Side-chain replacements in an antibody Fv against an endonuclease

The target is an endonuclease from Candidatus Uhrbacteria.

Target sequence: MITVYALLSEFDGTLYIGMCKDLDRRLSEHNSGRNRSTKHKRPFRVILTETHPDFIVGRIREKWLKSGEGRRYIKQHAGIV

Starting Fv, numbered sequentially along each chain: VH: EVQLVESGAEVVKPGASVKMSCKASGYTFTDYFMHWIKQTPGQGLEWIGAILPLFDVKSYTQKFKVKATLTSDKSSSTAYMQLSSLTSEDSAVYFCARFLSPSRRYFAYWGQGTSVTVSS VL: DIVMTQSPASLTVSLGQRATISCRASKSLLIEPKNYLHWYQQRPGQPPKLLIYLASKLESGVPARFNGSGSGTDFTLNIHPVEEEDAATYYCQHSYELPLTFGSGTKLEIK

In silico complex, binder last:
């Protein structure tokens, strides 16, 4: 099972979208500054998670979430929970 | 045109609480952090924290985590800051402010300031 | 927290001369190629107004006599020639990481 997720920067409100097998570890990596592309937007909060059966399905979904349509979807559904 | 309009001056007694407002217009209120900044003659400008209304996400400077509470009302495009257990050290002008954009993180828009005087 | 040290605390400059204000950060503010250091002007009774962003870029409507320079930890705001309307307090501020912090301010007076 693969988790596709969206993180919100608590610094500037931008979104980071990724996928992983262990979200708790991945979030800790982002928030400890171990990812160069995200370290200057720390801290991050998880605002969306989705479970997918495999890496292939997960990658397709991740790419869609990074698109303009996907980002609008996140704004609508992440705020609803 | 982006505008931030703050509530009026407050004179309050020590130990009380005060809640001030910042009404935003000219942009999509929920998409941007609203920042709060304290100004005193002796300590200059201090960043208190910020709130993103879309997800009700808040961030505070450690000094202000207990003192300040940030909230917002999406329907009225208004951000609020409450200060609790007031002392003379809380006497200041409080600004709301917004970055130019999420990626352009510098304060392009400011409210006019809310003066708070804590007087016994 | 990043400490922002401004100097001098105040200065008095003759009309038409140069005012130089220094800001030093306790940590480099550079995320290549940008320096996350900004300058604000504040006149009495008004909110701060953005003058310079990213160390050296002039905000729209700001006169060319304002010049920002520096990189990493050391930054300078120059005003030349100084005009009467420049009497104000100037603040540097970083947006490199949270919490955001400001310099203590420099009060400029014109004689």
């Amino acid at each position: 099972m693969i988790t596709v997720y969206a993180l919100l920067s608590e610094f500037d409100g931008t979104l980071y979208i990724g996928m992983c097998k262990d979200l708790d570890r991945r979030l800790s990596e982002h928030n400890s500054g171990r990812n160069r592309s995200t370290k200057h937007k720390r801290p991050f909060r998880v605002i969306l998670t989705e479970t997918h059966p495999d890496f292939i399905v997960g990658r397709i979904r991740e790419k869609w979430l990074k698109s303009g349509e996907g980002r609008r979807y996140i704004k609508q559904h992440a705020g609803i929970v | 045109e982006v505008q931030l309009v703050e509530s009026g001056a407050e004179v309050v007694k020590p130990g009380a609480s005060v809640k001030m407002s910042c009404k935003a217009s000219g942009y999509t209120f929920t998409d941007y952090f609203m920042h709060w900044i304290k100004q005193t003659p002796g300590q200059g400008l201090e960043w208190i924290g910020a709130i993103l209304p879309l997800f009700d996400v808040k961030s505070y400077t450690q000094k202000f985590k207990v003192k300040a509470t940030l909230t917002s009302d999406k329907s009225s495009s208004t951000a609020y800051m409450q200060l609790s257990s007031l002392t003379s050290e809380d006497s200041a002008v409080y600004f709301c402010a917004r970055f130019l954009s999420p990626s352009r993180r510098y304060f392009a828009y400011w409210g006019q300031g809310t003066s708070v005087t804590v007087s016994s | 927290d990043i400490v922002m040290t401004q100097s001098p605390a105040s200065l008095t400059v003759s009309l038409g001369q140069r005012a130089t204000i220094s800001c030093r950060a306790s940590k480099s503010l550079l995320i290549e190629p940008k320096n996350y250091l900004h300058w604000y002007q504040q006149r009495p009774g008004q909110p701060p107004k953005l003058l310079i962003y990213l160390a050296s870029k002039l905000e729209s409507g700001v006169p060319a006599r304002f010049n920002g320079s520096g990189s990493g930890t050391d930054f300078t705001l120059n005003i030349h020639p100084v005009e009467e309307e420049d009497a104000a307090t100037y603040y540097c501020q970083h947006s490199y990481e949270l919490p955001l912090t400001f310099g203590s301010g420099t009060k400029l007076e014109i004689k």

All structures and binding outcomes here are predictions from computer models of the complex, not measurements.

1. The first template is the starting Fv, where VH F99 in CDR-H3 rests against target F11. What is the predicted effect of VH F99Y on binding? Result: Neutral, or nearly so, and the template stays. Tyrosine keeps the contact with target F11, suggesting that either ring serves in this setting.

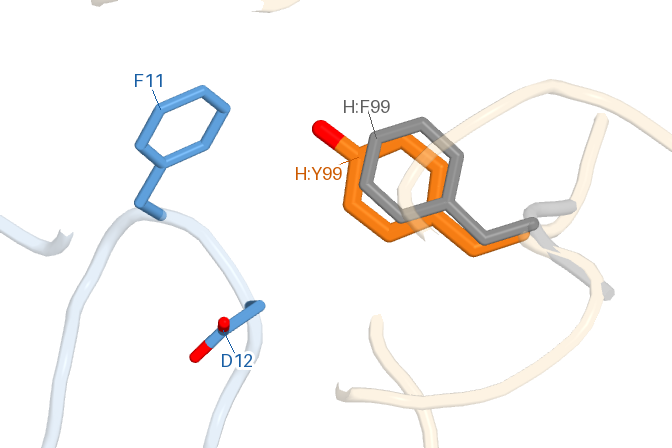
VH F99Y is shown with target F11 and D12, with the old side chain gray, the new one orange and target residues blue. Here and below, any dashes link polar atoms that lie close in one sampled model; the text counts only contacts that most of the models share.

2. VH D56 in CDR-H2 only grazes target R45. Is the VH D56S mutant predicted to bind less or more avidly than the template? Result: About equally avidly, so the template is unchanged. Serine makes no lasting target contact, although neighboring VH V57 picks up target I80. The aspartate's charge probably contributes little.

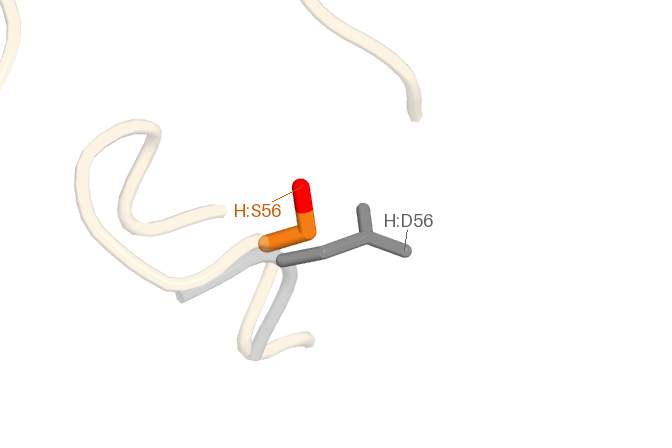
VH D56S is shown with no target residue near enough to draw.

3. VH F55 in CDR-H2 lies against target L8, I47, A78 and G79. For predicted binding, is VH F55I an upgrade or a downgrade? Result: A downgrade. Isoleucine keeps the first three contacts but misses target G79, and VL Y96 loses target H40. The smaller, branched side chain probably fills this nonpolar patch less well than a ring.

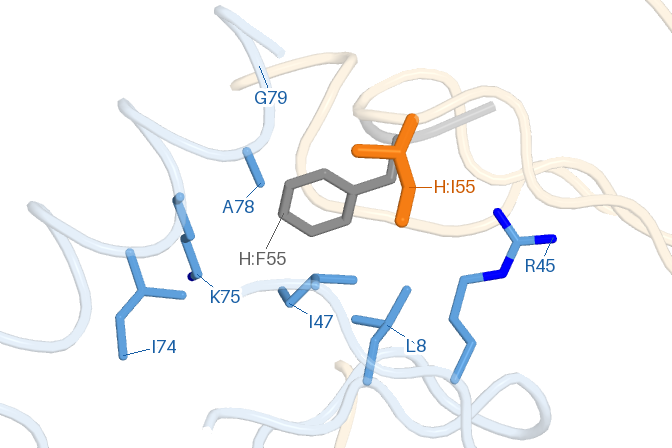
VH F55I is shown with target L8, R45, I47, I74, K75, A78 and G79.

4. VH F55R puts arginine in place of the same ring, beside target L8 and I47. What is its modeled effect on binding? Result: Strongly negative. The mutant has no reliable modeled position on the target, so its contacts are unknown. A likely cause is the cost of burying a charge among nonpolar side chains.

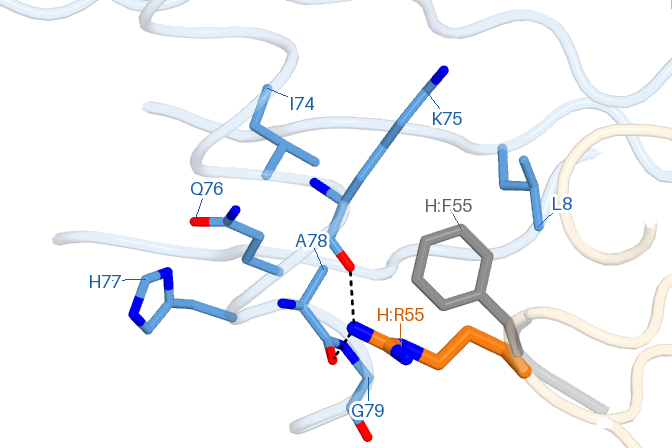
VH F55R is shown with target L8 and the stretch from I74 to G79.

5. VH L54 in CDR-H2 leans on target K75, and VL I31 in CDR-L1 on target H40. Is VH L54E/VL I31L expected to bind less or more avidly than the template? Result: Far less avidly. No dependable complex emerges. Glutamate might have paired with target K75, but it also removes nonpolar surface, while leucine changes the shape offered to target H40. Neither replacement can be blamed alone.

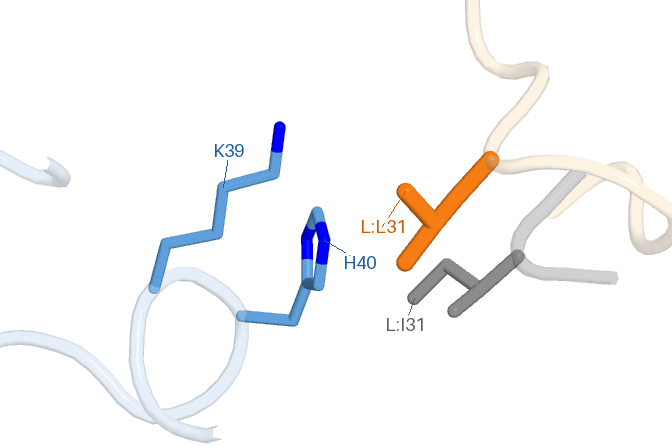
VL I31L is shown with target K39 and H40.

6. VH F33 in CDR-H1 spans target loop residues E10, F11, D12 and G13. Is VH F33L a predicted upgrade or downgrade for binding? Result: An upgrade, and this mutant becomes the template. Leucine touches only target D12 and G13, while VH V57 gains target I80. The contacts alone do not explain the gain; perhaps a smaller side chain lets the loop settle more comfortably.

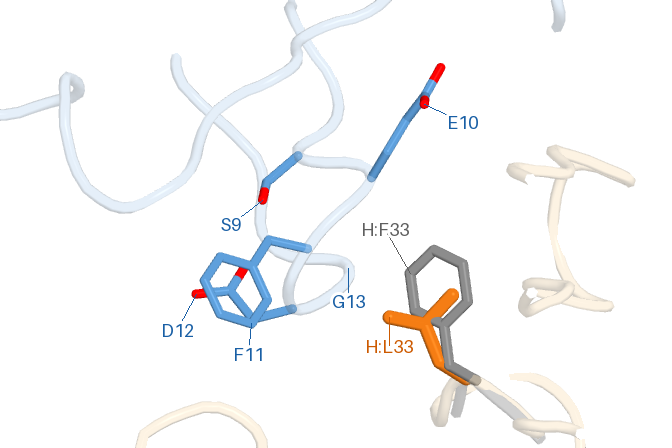
VH F33L is shown with target S9, E10, F11, D12 and G13.

7. VH R105 in CDR-H3 lies along target F11 and hydrogen-bonds to the backbone of target H40, a residue that VL I31 also touches. What does VH R105Y/VL I31S do to predicted binding? Result: The effect is negative. Tyrosine contacts target F11, D12 and H40 and hydrogen-bonds to D12, but the backbone bond is gone. Serine has no stable partner. VH L52 gains target G13 and VL Y36 gains target H40, while VL L100 loses target F11. The losses apparently outweigh the gains, though either replacement could be responsible.

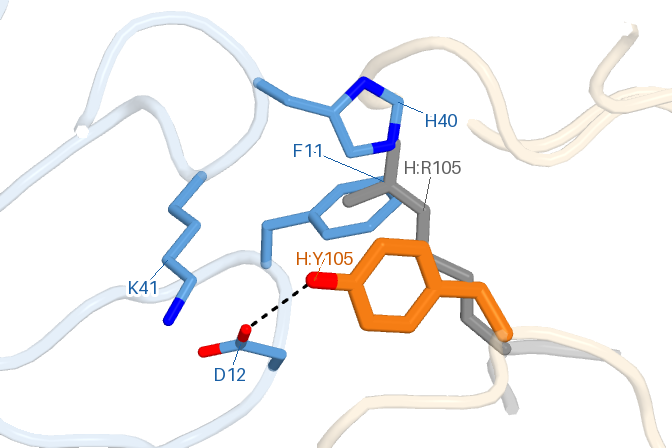
VH R105Y is shown with target F11, D12, H40 and K41.

8. VH S59 in CDR-H2 sits against target E10. Does the modeled VH S59D mutant bind less or more avidly than the template? Result: Far less avidly. Its placement on the target is uncertain. Repulsion between the new carboxylate and that of target E10 is a plausible reason.

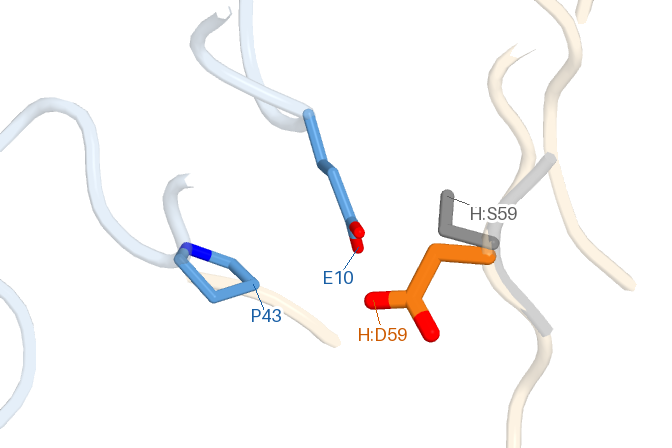
VH S59D, overlaid on the template's pose, is shown with target E10 and P43.

9. VH S59F/F99V enlarges the residue beside target E10 and shrinks the one against target F11. For computed binding, is this an upgrade or a downgrade? Result: A large downgrade. The model settles on no convincing arrangement. Crowding at target E10 and lost cover over target F11 could both contribute, and this mutant does not separate them.

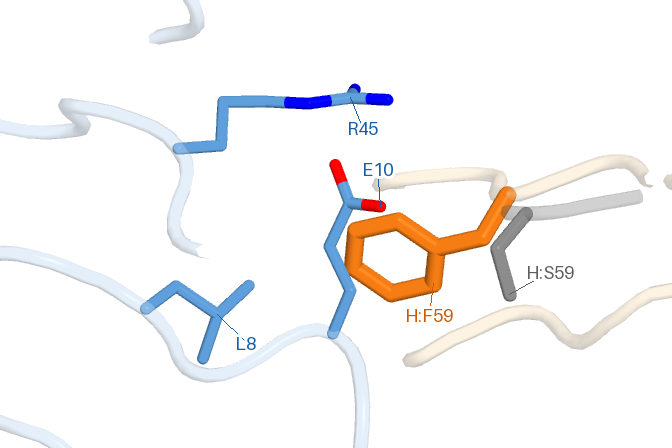
VH S59F is shown with target L8, E10 and R45.

10. In CDR-H3, VH F99 contacts target F11, while VH P102 just brushes target D12 and T14. What is the predicted effect of VH F99Y/P102K on binding? Result: Positive, and both replacements enter the template. Tyrosine hydrogen-bonds to the backbone of target F11, lysine rests on target T14, and VH R105 gains target D12. Together they may hold this stretch more firmly. VH F99Y alone is neutral in mutant 1, but that template differs, so the gain cannot be assigned to lysine alone.

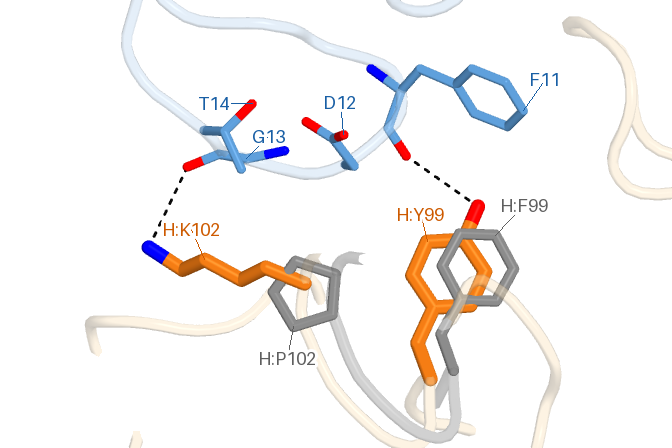
VH F99Y/P102K is shown with target F11, D12, G13 and T14.

11. VH R105 now touches target F11 and D12 and retains its bond to the target H40 backbone. Is VH R105F predicted to bind less or more avidly than the template? Result: Far less avidly. Phenylalanine touches all three residues but cannot donate that hydrogen bond. Despite some new contacts elsewhere, VH Y99 loses its backbone bond, VH K102 loses target T14, and VL L100 loses target F11. Arginine probably anchors the surrounding contacts in a way a ring cannot, which also fits mutant 7.

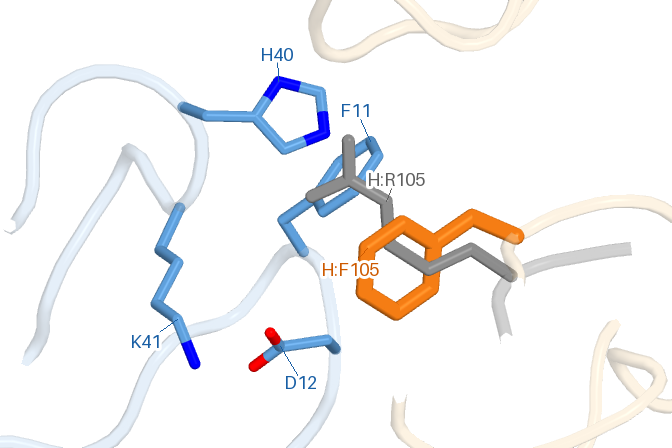
VH R105F is shown with target F11, D12, H40 and K41.

12. In this template VH F55 nestles among target L8, I47, K75 and A78, and VL L98 in CDR-L3 meets target F11. Is VH F55M/VL L98T an upgrade or a downgrade for expected binding? Result: A steep downgrade. There is no trustworthy complex to inspect. Flexible methionine replaces a rigid ring and small, polar threonine replaces leucine, so either or both may weaken nonpolar packing.

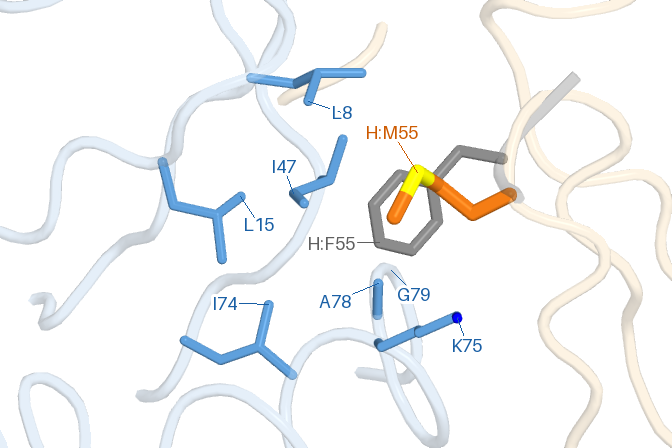
VH F55M is shown with target L8, L15, I47, I74, K75, A78 and G79.

13. VH L52 in CDR-H2 touches target L8. What is the computed effect of VH L52F on binding? Result: Positive, and this mutant becomes the template. Phenylalanine keeps target L8 and reaches target G13, while VH L33 gains target F11. Glycine has no side chain, so it probably leaves room that the larger ring can fill.

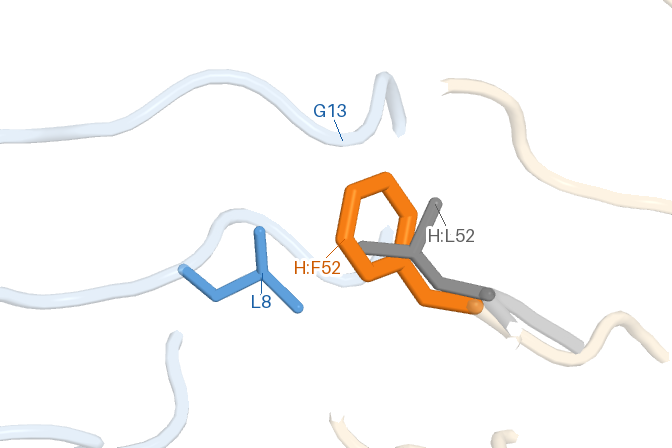
VH L52F is shown with target L8 and G13.

14. VH L33 now contacts target F11, D12 and G13, and VH L33F restores the starting residue. Is this mutant expected to bind less or more avidly than the template? Result: Less avidly. The ring touches target E10, D12 and G13, but VH S59 loses target E10 and VH Y99 loses its bond to the target F11 backbone. In agreement with mutant 6, extra bulk here seems to disturb the neighbors.

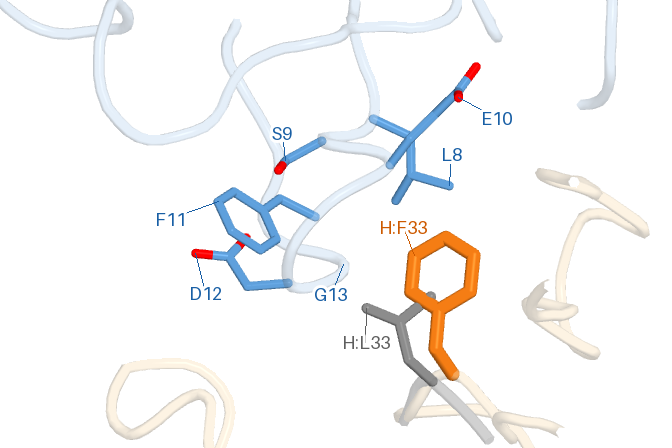
VH L33F is shown with the target stretch from L8 to G13.

15. VH S59 still sits against target E10. For predicted binding, is VH S59F on its own an upgrade or a downgrade? Result: A large downgrade. Phenylalanine keeps that contact, and VH R105 gains a salt bridge with target D12, but VH L33 loses target F11 and VH V57 loses target E10. A bulky nonpolar ring probably crowds the charged glutamate, which may also contribute to the outcome of mutant 9.

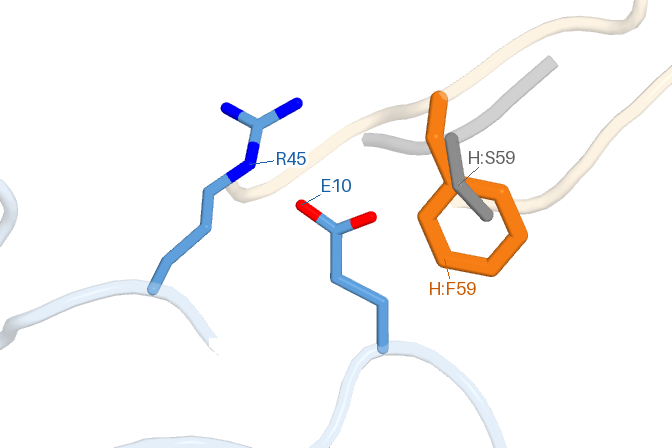
VH S59F is shown with target E10 and R45.

The best design overall is mutant 13, which carries VH F33L/L52F/F99Y/P102K with VL unchanged. It is predicted to bind far better than the starting Fv, and its interface is modeled with confidence.

Final sequence: VH: EVQLVESGAEVVKPGASVKMSCKASGYTFTDYLMHWIKQTPGQGLEWIGAIFPLFDVKSYTQKFKVKATLTSDKSSSTAYMQLSSLTSEDSAVYFCARYLSKSRRYFAYWGQGTSVTVSS VL: DIVMTQSPASLTVSLGQRATISCRASKSLLIEPKNYLHWYQQRPGQPPKLLIYLASKLESGVPARFNGSGSGTDFTLNIHPVEEEDAATYYCQHSYELPLTFGSGTKLEIK

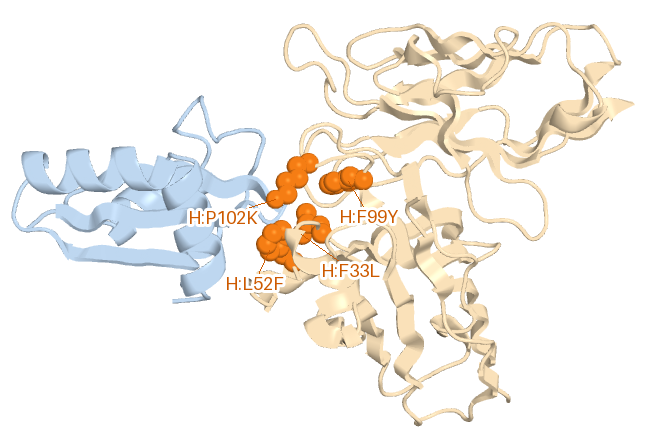
The whole final complex is shown with the target pale blue, the binder pale orange and side chains that differ from the start as orange spheres.

The predictions favor a binder that surrounds the target stretch from E10 to T14. Leucine suits VH 33 better than phenylalanine, whereas phenylalanine beats leucine at VH 52, where it bridges target L8 and G13. VH Y99 and K102 are favored as a pair, and in the final model they hydrogen-bond to the backbone of target F11 and G13, respectively. Beside target E10, VH 59 does best as a small, uncharged serine.

On either side, the models favor phenylalanine at VH 55, on the nonpolar patch around target L8, I47 and A78, and arginine at VH 105, linking target F11 to the H40 backbone. Other contacts are retained without being tested singly: VL L98 and L100 on target F11, VL I31 and Y96 on target H40, VH V57 near target L8 and R45, and VH L54 and the salt-bridging VH D31 on target K75.

The predictions argue against a smaller or charged residue at VH 55, an acidic or bulky one at VH 59, and an aromatic ring at VH 33 or 105. They also caution against adding contacts at the expense of hydrogen bonds to the target's backbone.